The target is a CENP-V/GFA domain-containing protein from Pseudomonadota.

Target sequence: MQGECLCGTVKLQIETNHHVAACHCAMCRQWAGGAFFALETHEKPRISGFENITHYRSSEWAERAFCQKCGTHLYYHLVDSSMYEISAGLFQHEKNLKLTLQIFTDKKAEYCDLATKTETLTEQQVLEKFGSNLI

Starting minibinder sequence: QQLDSPEDEERLFQSLLADLRRFVRRFKRSAGRSKSQNPGILFAVIFQTFMKVKSKKARKQGFSPRVIRRVIRRLIRTLDRIMRQ

Computed backbone of the complex, before any changes:
Amino acid sequence: MQGECLCGTVKLQIETNHHVAACHCAMCRQWAGGAFFALETHEKPRISGFENITHYRSSEWAERAFCQKCGTHLYYHLVDSSMYEISAGLFQHEKNLKLTLQIFTDKKAEYCDLATKTETLTEQQVLEKFGSNLI
Amino acid sequence: QQLDSPEDEERLFQSLLADLRRFVRRFKRSAGRSKSQNPGILFAVIFQTFMKVKSKKARKQGFSPRVIRRVIRRLIRTLDRIMRQ
């Protein structure tokens, strides 16, 4: 599956299960201008035009990437890993993408509700469901 | 008095590696039981919390911040292999 930034300078090739998740956390909303709609990938994306990508180190462990020419937001990356969260909006020709999950719904902007019915998880529910071994 | 020897670092790394393996196994079971699951972004969020909690615990146990940071970087570099198991 191939996607590109608005100006076409950066192209990404990925393998995915076609499931889209929306993250409503504050950092994602601040970065994306709304919920961040991410595609799951099974391996590191193949990238054309990498030299035109600006990486912003958003935490000690992670970076957020965008095209330096047009500003299109590309992905979140856990540095030194194959963990990429890729903007679903890059894949404009894809017709079988499905929104299946929303997380941090307790942080969702009050002006926005998504019409698609999905599984939803608040921050606390994420921690309870998947973080029980953190203690 | 801070724990910052190479032996201390290796002990912390092996302890957290075992914790990470258990966390990944449980995450995969939970994710595999839900067809609506996108494990990528969900894993990224929970992994951040896992590392924060484990870093805080290690600091309380007396490990130096430098040792903790080095151990976390090692864990992240190992993560791809663990996820494939």
């Amino acid at each position: 599956m191939q996607g590109e930034c608005l100006c076409g300078t950066v192209k990404l090739q990925i393998e995915t299960n076609h499931h889209v998740a929306a993250c409503h956390c504050a950092m994602c909303r601040q970065w994306a201008g709304g919920a961040f709609f991410a595609l799951e990938t099974h391996e590191k994306p193949r990238i054309s035009g990498f030299e035109n990508i600006t990486h912003y180190r958003s935490s000690e462990w992670a970076e957020r990437a965008f095209c330096q020419k047009c500003g299109t937001h590309l992905y979140y990356h856990l540095v030194d890993s194959s963990m990429y969260e890729i903007s679903a909006g890059l894949f404009q020709h894809e017709k079988n993408l499905k929104l299946t999950l929303q997380i941090f719904t307790d942080k969702k902007a009050e002006y926005c509700d998504l019409a698609t019915k999905t599984e939803t998880l608040t921050e606390q529910q994420v921690l309870e469901k998947f973080g029980s071994n953190l203690i | 008095q801070q724990l910052d020897s190479p032996e201390d670092e290796e002990r912390l790394f092996q302890s957290l590696l075992a914790d990470l393996r258990r966390f990944v196994r449980r995450f995969k079971r939970s994710a595999g039981r839900s067809k609506s699951q996108n494990p990528g972004i969900l894993f990224a969020v929970i992994f951040q919390t896992f590392m924060k909690v484990k870093s805080k615990k290690a600091r309380k146990q007396g490990f130096s911040p430098r040792v903790i940071r080095r151990v976390i970087r090692r864990l992240i570099r190992t993560l791809d292999r663990i996820m494939r198991q």

All structures and changes in binding described here are predicted by computation, not measured.

## Mutant 1: Asp80Leu

Asp80Leu, in binder helix 3, likely means worse binding. The aspartate hydrogen-bonds to both the side chain and the backbone of target Ser82. Leucine can form neither bond and only rests against target Ser81, so this serine-bearing loop probably prefers a polar partner. The starting design remains the incumbent.

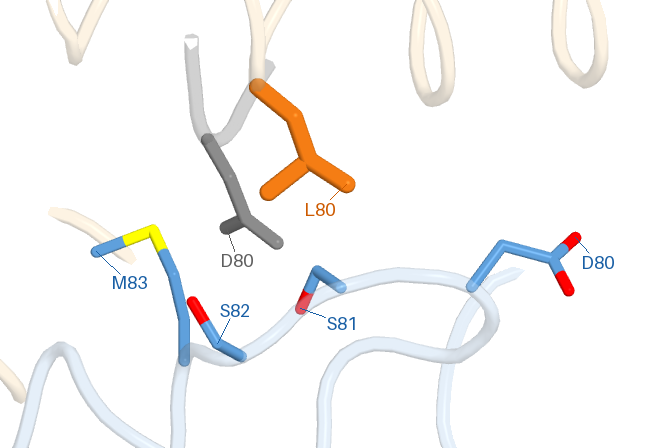
Asp80Leu, with the old side chain gray, the new one orange, and target Asp80, Ser81, Ser82 and Met83 blue. Only one of the repeated predictions is pictured each time, with dashes for its possible hydrogen bonds; the text follows the consensus of the predictions, so the two can differ.

## Mutant 2: Leu42Trp and Arg69Ser

Predicted binding after Leu42Trp in helix 2 and Arg69Ser in helix 3 is about the same. Leucine lies against target Val126 and Phe130, whereas tryptophan settles on another patch that includes Ala21, Leu101 and Ile103. Serine replaces arginine's packing against target Glu60 with a hydrogen bond. The exchanges may balance out, and neither replacement is kept.

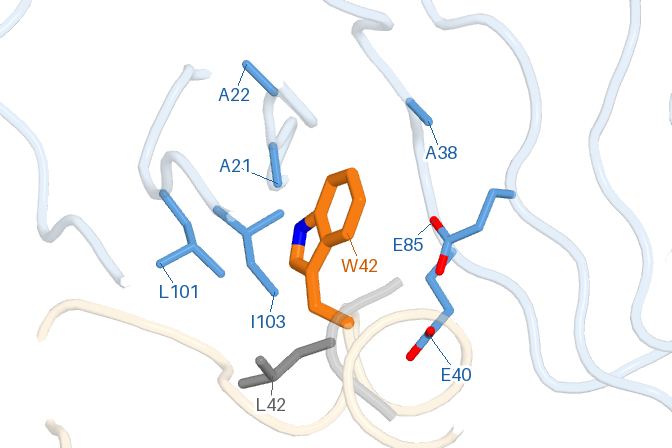
Leu42Trp with target residues including Ala21, Ala38, Glu85, Leu101 and Ile103.

## Mutant 3: Lys52Thr

Lys52Thr, in helix 2, leaves predicted binding essentially where it was. Lysine lies against target Trp61, which the shorter threonine scarcely reaches. That contact may be dispensable, or offset by gains such as a hydrogen bond from binder Lys54 to the backbone of target Leu134. Lysine stays.

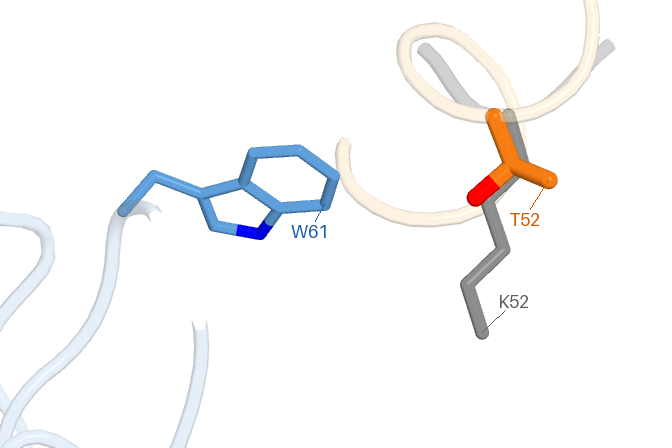
Lys52Thr beside target Trp61.

## Mutant 4: Phe27His and Leu42Lys

Pairing Phe27His in helix 1 with Leu42Lys in helix 2 gives roughly equal predicted affinity. Histidine preserves the contact with target Phe130. Lysine leaves target Val126 and Phe130 for Ala21, Cys23, Ile103 and Glu85, whose negative charge may help accommodate it. The incumbent is unchanged.

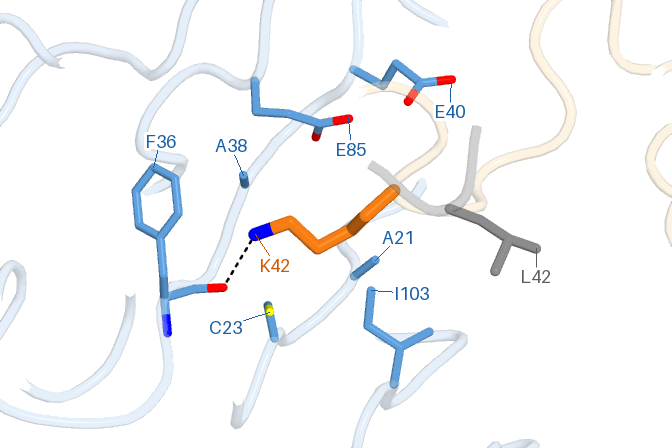
Leu42Lys with target residues including Ala21, Cys23, Glu85 and Ile103.

## Mutant 5: Gln48His

Against the incumbent, Gln48His in helix 2 is predicted to make a far better binder. Glutamine merely touches target Trp61, while histidine both packs against it and hydrogen-bonds to it. A rigid, polar ring plausibly suits tryptophan, which offers a flat face and a hydrogen-bond donor.

New hydrogen bonds from binder Ser30 to the target Lys129 backbone and from binder Asn38 to target Thr100 may also contribute. This mutant becomes the incumbent.

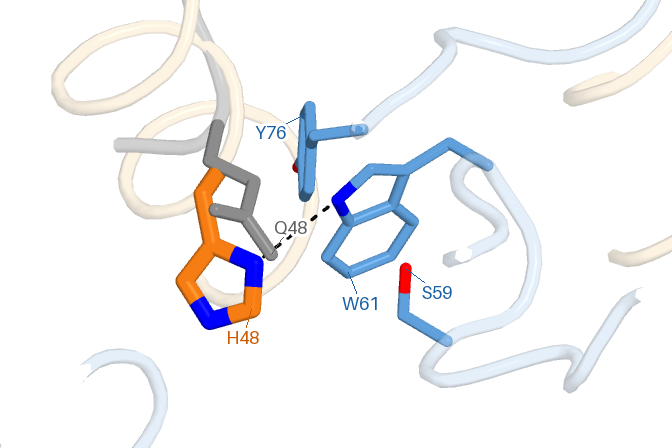
Gln48His with target Ser59, Trp61 and Tyr76.

## Mutant 6: Asn38Ile

Asn38Ile, in the loop before helix 2, likely weakens binding. Asparagine hydrogen-bonds to target Thr100 and the His19 backbone. Isoleucine has no polar group for these bonds and only grazes target Glu40. The binder shifts, and its neighbouring Gln37 loses contact with target Asn17 and His19, suggesting that asparagine anchors the loop. Asn38 is retained.

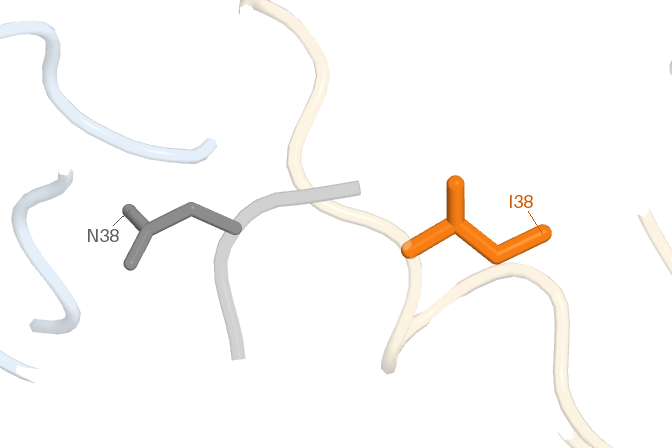
Asn38Ile, with the old binder superimposed on the new pose and no target residue near enough to draw.

## Mutant 7: Leu42Asp and Phe43Leu

Predicted binding after Leu42Asp and Phe43Leu, both in helix 2, is far weaker. Position 42 gives up hydrophobic contacts with target Leu101, Val126 and Phe130 and brings a negative charge close to target Glu85. Leucine at 43 still meets target Met83, but the binder moves and loses hydrogen bonds from its loop.

Charge repulsion would fit the earlier tolerance of tryptophan and lysine at 42, although Phe43Leu may share the blame. Both replacements are discarded.

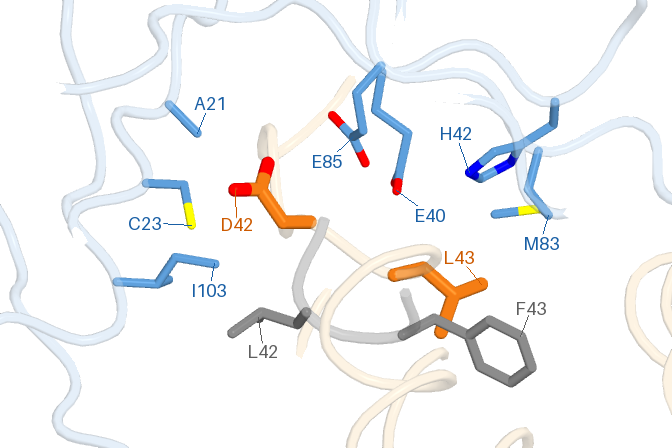
Leu42Asp and Phe43Leu with target residues including Glu40, Met83 and Glu85.

## Mutant 8: Ser30Arg and Ile41Leu

Together, Ser30Arg in helix 1 and Ile41Leu in helix 2 push predicted binding upward. Arginine stays against target Phe130 and trades serine's hydrogen bond with the Lys129 backbone for one with Ser132. Leucine keeps the contacts with target Glu85 and Ile103, and its backbone now hydrogen-bonds to Glu40 as well as Glu85.

Moving the side-chain branch away from the backbone may seat the start of the helix better against these acidic residues, but the two effects are not separated. Both replacements enter the incumbent.

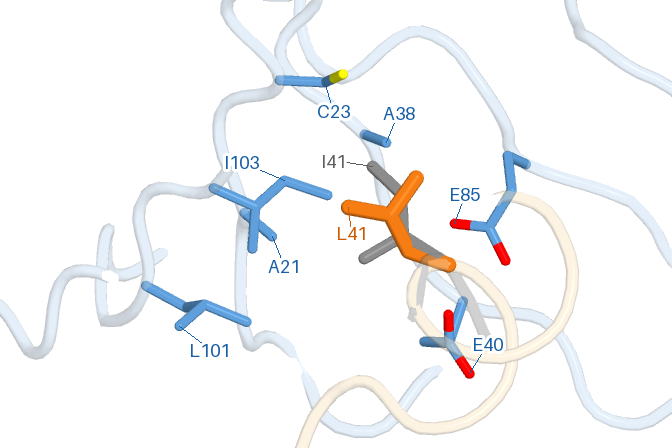
Ile41Leu with target residues including Glu40, Glu85 and Ile103.

## Mutant 9: Pro39Glu and Phe47Met

For Pro39Glu and Phe47Met, both in helix 2, the likely result is much worse binding. Phenylalanine spans target Trp61 and Leu78, whereas methionine finds no lasting partner. Glutamate gains a backbone hydrogen bond to target Glu40, which proline only brushes. Lost aromatic packing is a plausible cause, though losing proline's rigidity could also matter. The incumbent stands.

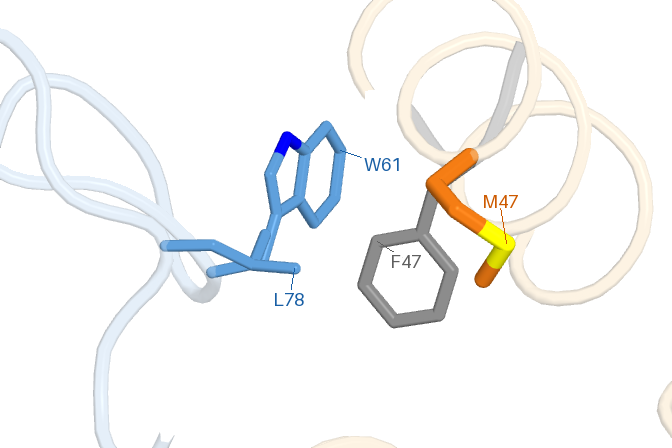
Phe47Met with target Trp61 and Leu78.

## Mutant 10: Ala31Thr and Lys52Phe

Relative to the incumbent, Ala31Thr in helix 1 with Lys52Phe in helix 2 is predicted to make a far poorer binder. Threonine loses alanine's faint contact with target Phe130, and phenylalanine, unlike lysine, hardly engages target Trp61. Binder Phe23 and Phe43 also lose target Leu134 and Leu78, respectively.

Threonine at 52 gives up the same Trp61 contact without penalty, so the local contacts do not explain so large a drop. Neither replacement is kept.

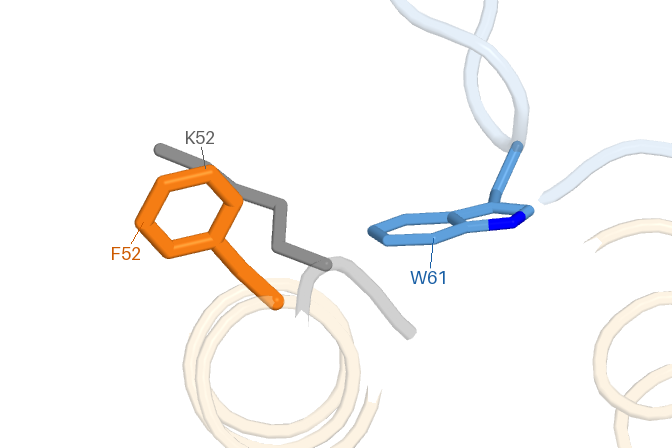
Lys52Phe beside target Trp61.

## Mutant 11: Gly40Val and Ile76Met

Gly40Val in helix 2 and Ile76Met in helix 3 likely improve binding. Valine keeps glycine's backbone hydrogen bond to target Glu40 and adds packing against that residue and target Met83. The long, flexible methionine retains isoleucine's contacts with target Trp61 and Val79 and also reaches Leu78.

Each adds nonpolar contact while preserving existing partners, so either could account for the gain. Both are carried forward.

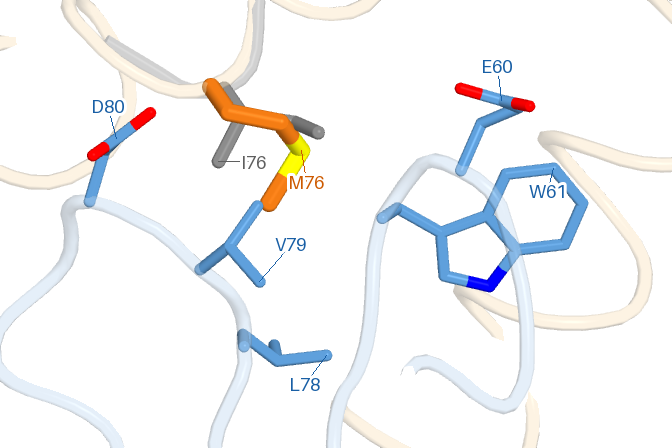
Ile76Met with target residues including Trp61, Leu78 and Val79.

## Mutant 12: Phe43Tyr

Binding after Phe43Tyr, in helix 2, is predicted to be far weaker. Phenylalanine sits against target Leu78 and Met83. Tyrosine keeps Met83 but leaves Leu78 for target Glu40 and His42, and the binder shifts, losing its loop's hydrogen bonds to target His19. The added hydroxyl may be too polar or too bulky for the original site. Phenylalanine stays.

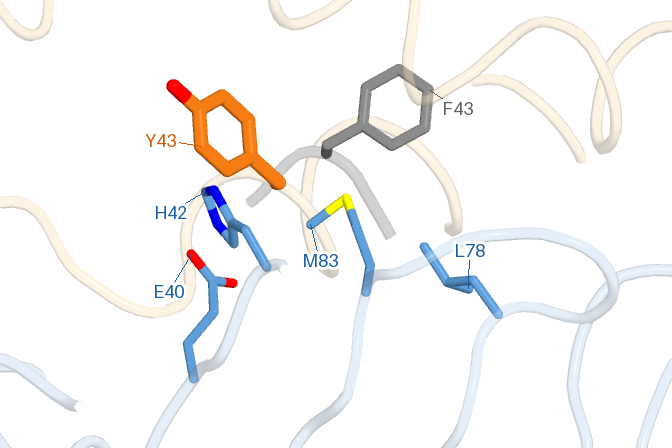
Phe43Tyr with target Glu40, His42, Leu78 and Met83.

## Mutant 13: Arg73Asn

Arg73Asn, in helix 3, moves predicted binding in neither direction. Arginine forms a salt bridge with target Asp80 but also lies near the positive charge of target Arg57. Asparagine only skims target Arg57 and Glu60. Removing an attraction and a repulsion together may cancel out. The incumbent keeps arginine.

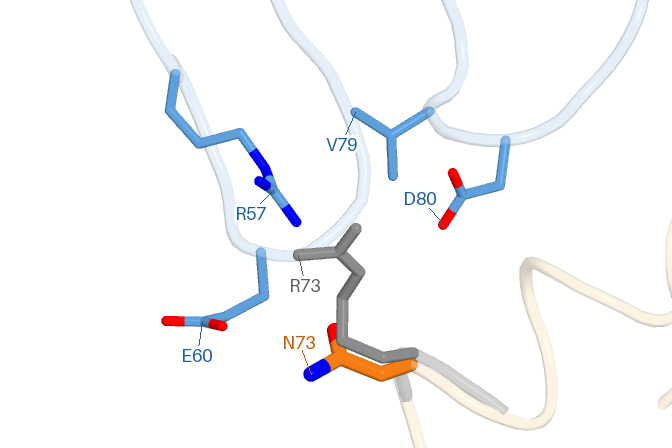
Arg73Asn with target Arg57, Glu60, Val79 and Asp80.

## Mutant 14: Asn38Lys and Lys54Phe

Combining Asn38Lys in the loop with Lys54Phe in helix 2 brings a loss of predicted affinity. Lysine at 38 gives up the hydrogen bond to the target His19 backbone and forms a salt bridge with target Glu15 as the binder shifts. Position 54 makes only glancing contact before and after.

The resemblance to Asn38Ile points to a lost loop anchor, without clearing Lys54Phe. Both replacements are dropped.

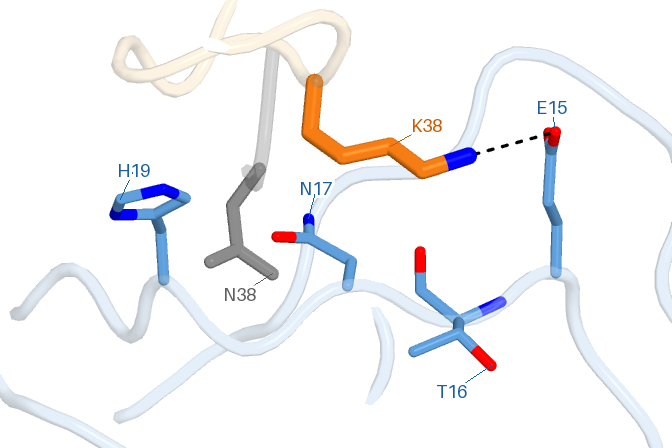
Asn38Lys with target Glu15, Thr16, Asn17 and His19, the old binder superimposed on the new pose.

## Mutant 15: Asp19Asn and Ser34Ala

Against the incumbent, Asp19Asn and Ser34Ala in helix 1 are predicted to leave binding about unchanged. Neither residue at binder position 19 has a persistent target partner. Alanine meets target Phe130 as serine does, so the hydroxyl appears unnecessary. Neither replacement is adopted.

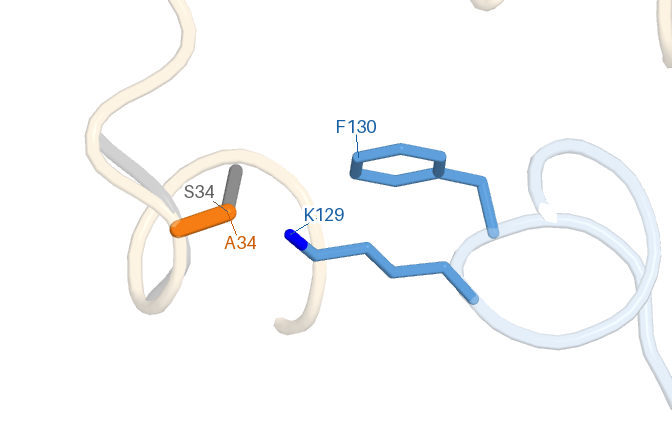
Ser34Ala with target Lys129 and Phe130.

## Mutant 16: Arg30Ala

Arg30Ala, in helix 1, likely makes little difference to binding. In the present incumbent, arginine touches target Phe130 but no longer shows its hydrogen bond to Ser132, and alanine supplies the same contact. This hints that Ile41Leu matters more in their earlier joint gain, although serine is not retested. The incumbent is retained.

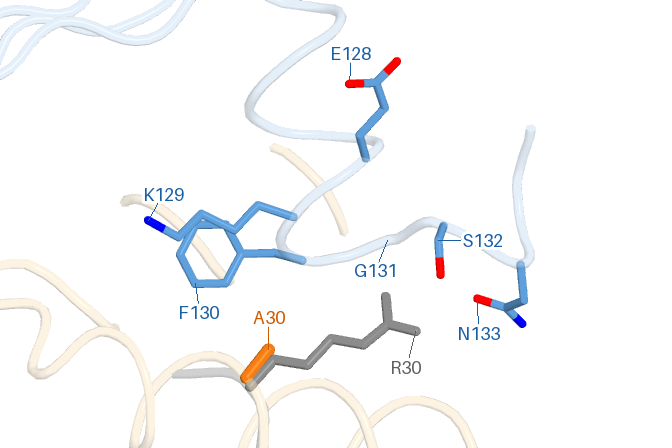
Arg30Ala with target residues including Lys129, Phe130 and Ser132.

## The resulting design

The best design carries Ser30Arg, Gly40Val, Ile41Leu, Gln48His and Ile76Met. It is predicted to bind far better than the starting design, and its interface is modelled with confidence.

Final sequence: QQLDSPEDEERLFQSLLADLRRFVRRFKRRAGRSKSQNPVLLFAVIFHTFMKVKSKKARKQGFSPRVIRRVIRRLMRTLDRIMRQ

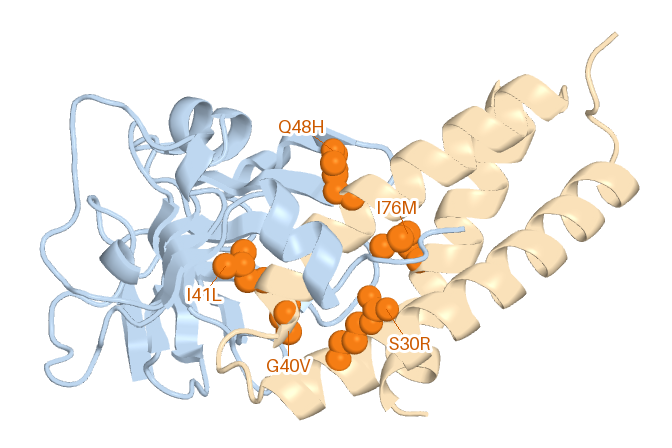
The final complex, with the target pale blue, the binder pale orange and the replaced side chains as orange spheres.

The predictions favor an interface carried by binder helix 2, with helices 1 and 3 in support. The clearest preference is for histidine at 48, combining packing and a hydrogen bond at target Trp61. Phenylalanine is favored at 43, against target Leu78 and Met83, and probably at 47, against Trp61 and Leu78. Paired replacements support nonpolar side chains at 40, 41 and 76, with the backbone of 40 and 41 bonded to the target's glutamates. Short polar residues suit binder positions 38 and 80, where they hydrogen-bond to the target backbone.

Binder positions 30, 34 and 73 appear more forgiving. The predictions argue against hydrophobic residues at 38 or 80 and tyrosine at 43. Less certainly, because each is tested alongside another replacement, they also disfavor lysine at 38, phenylalanine at 52 and a negative charge at 42 beside target Glu85.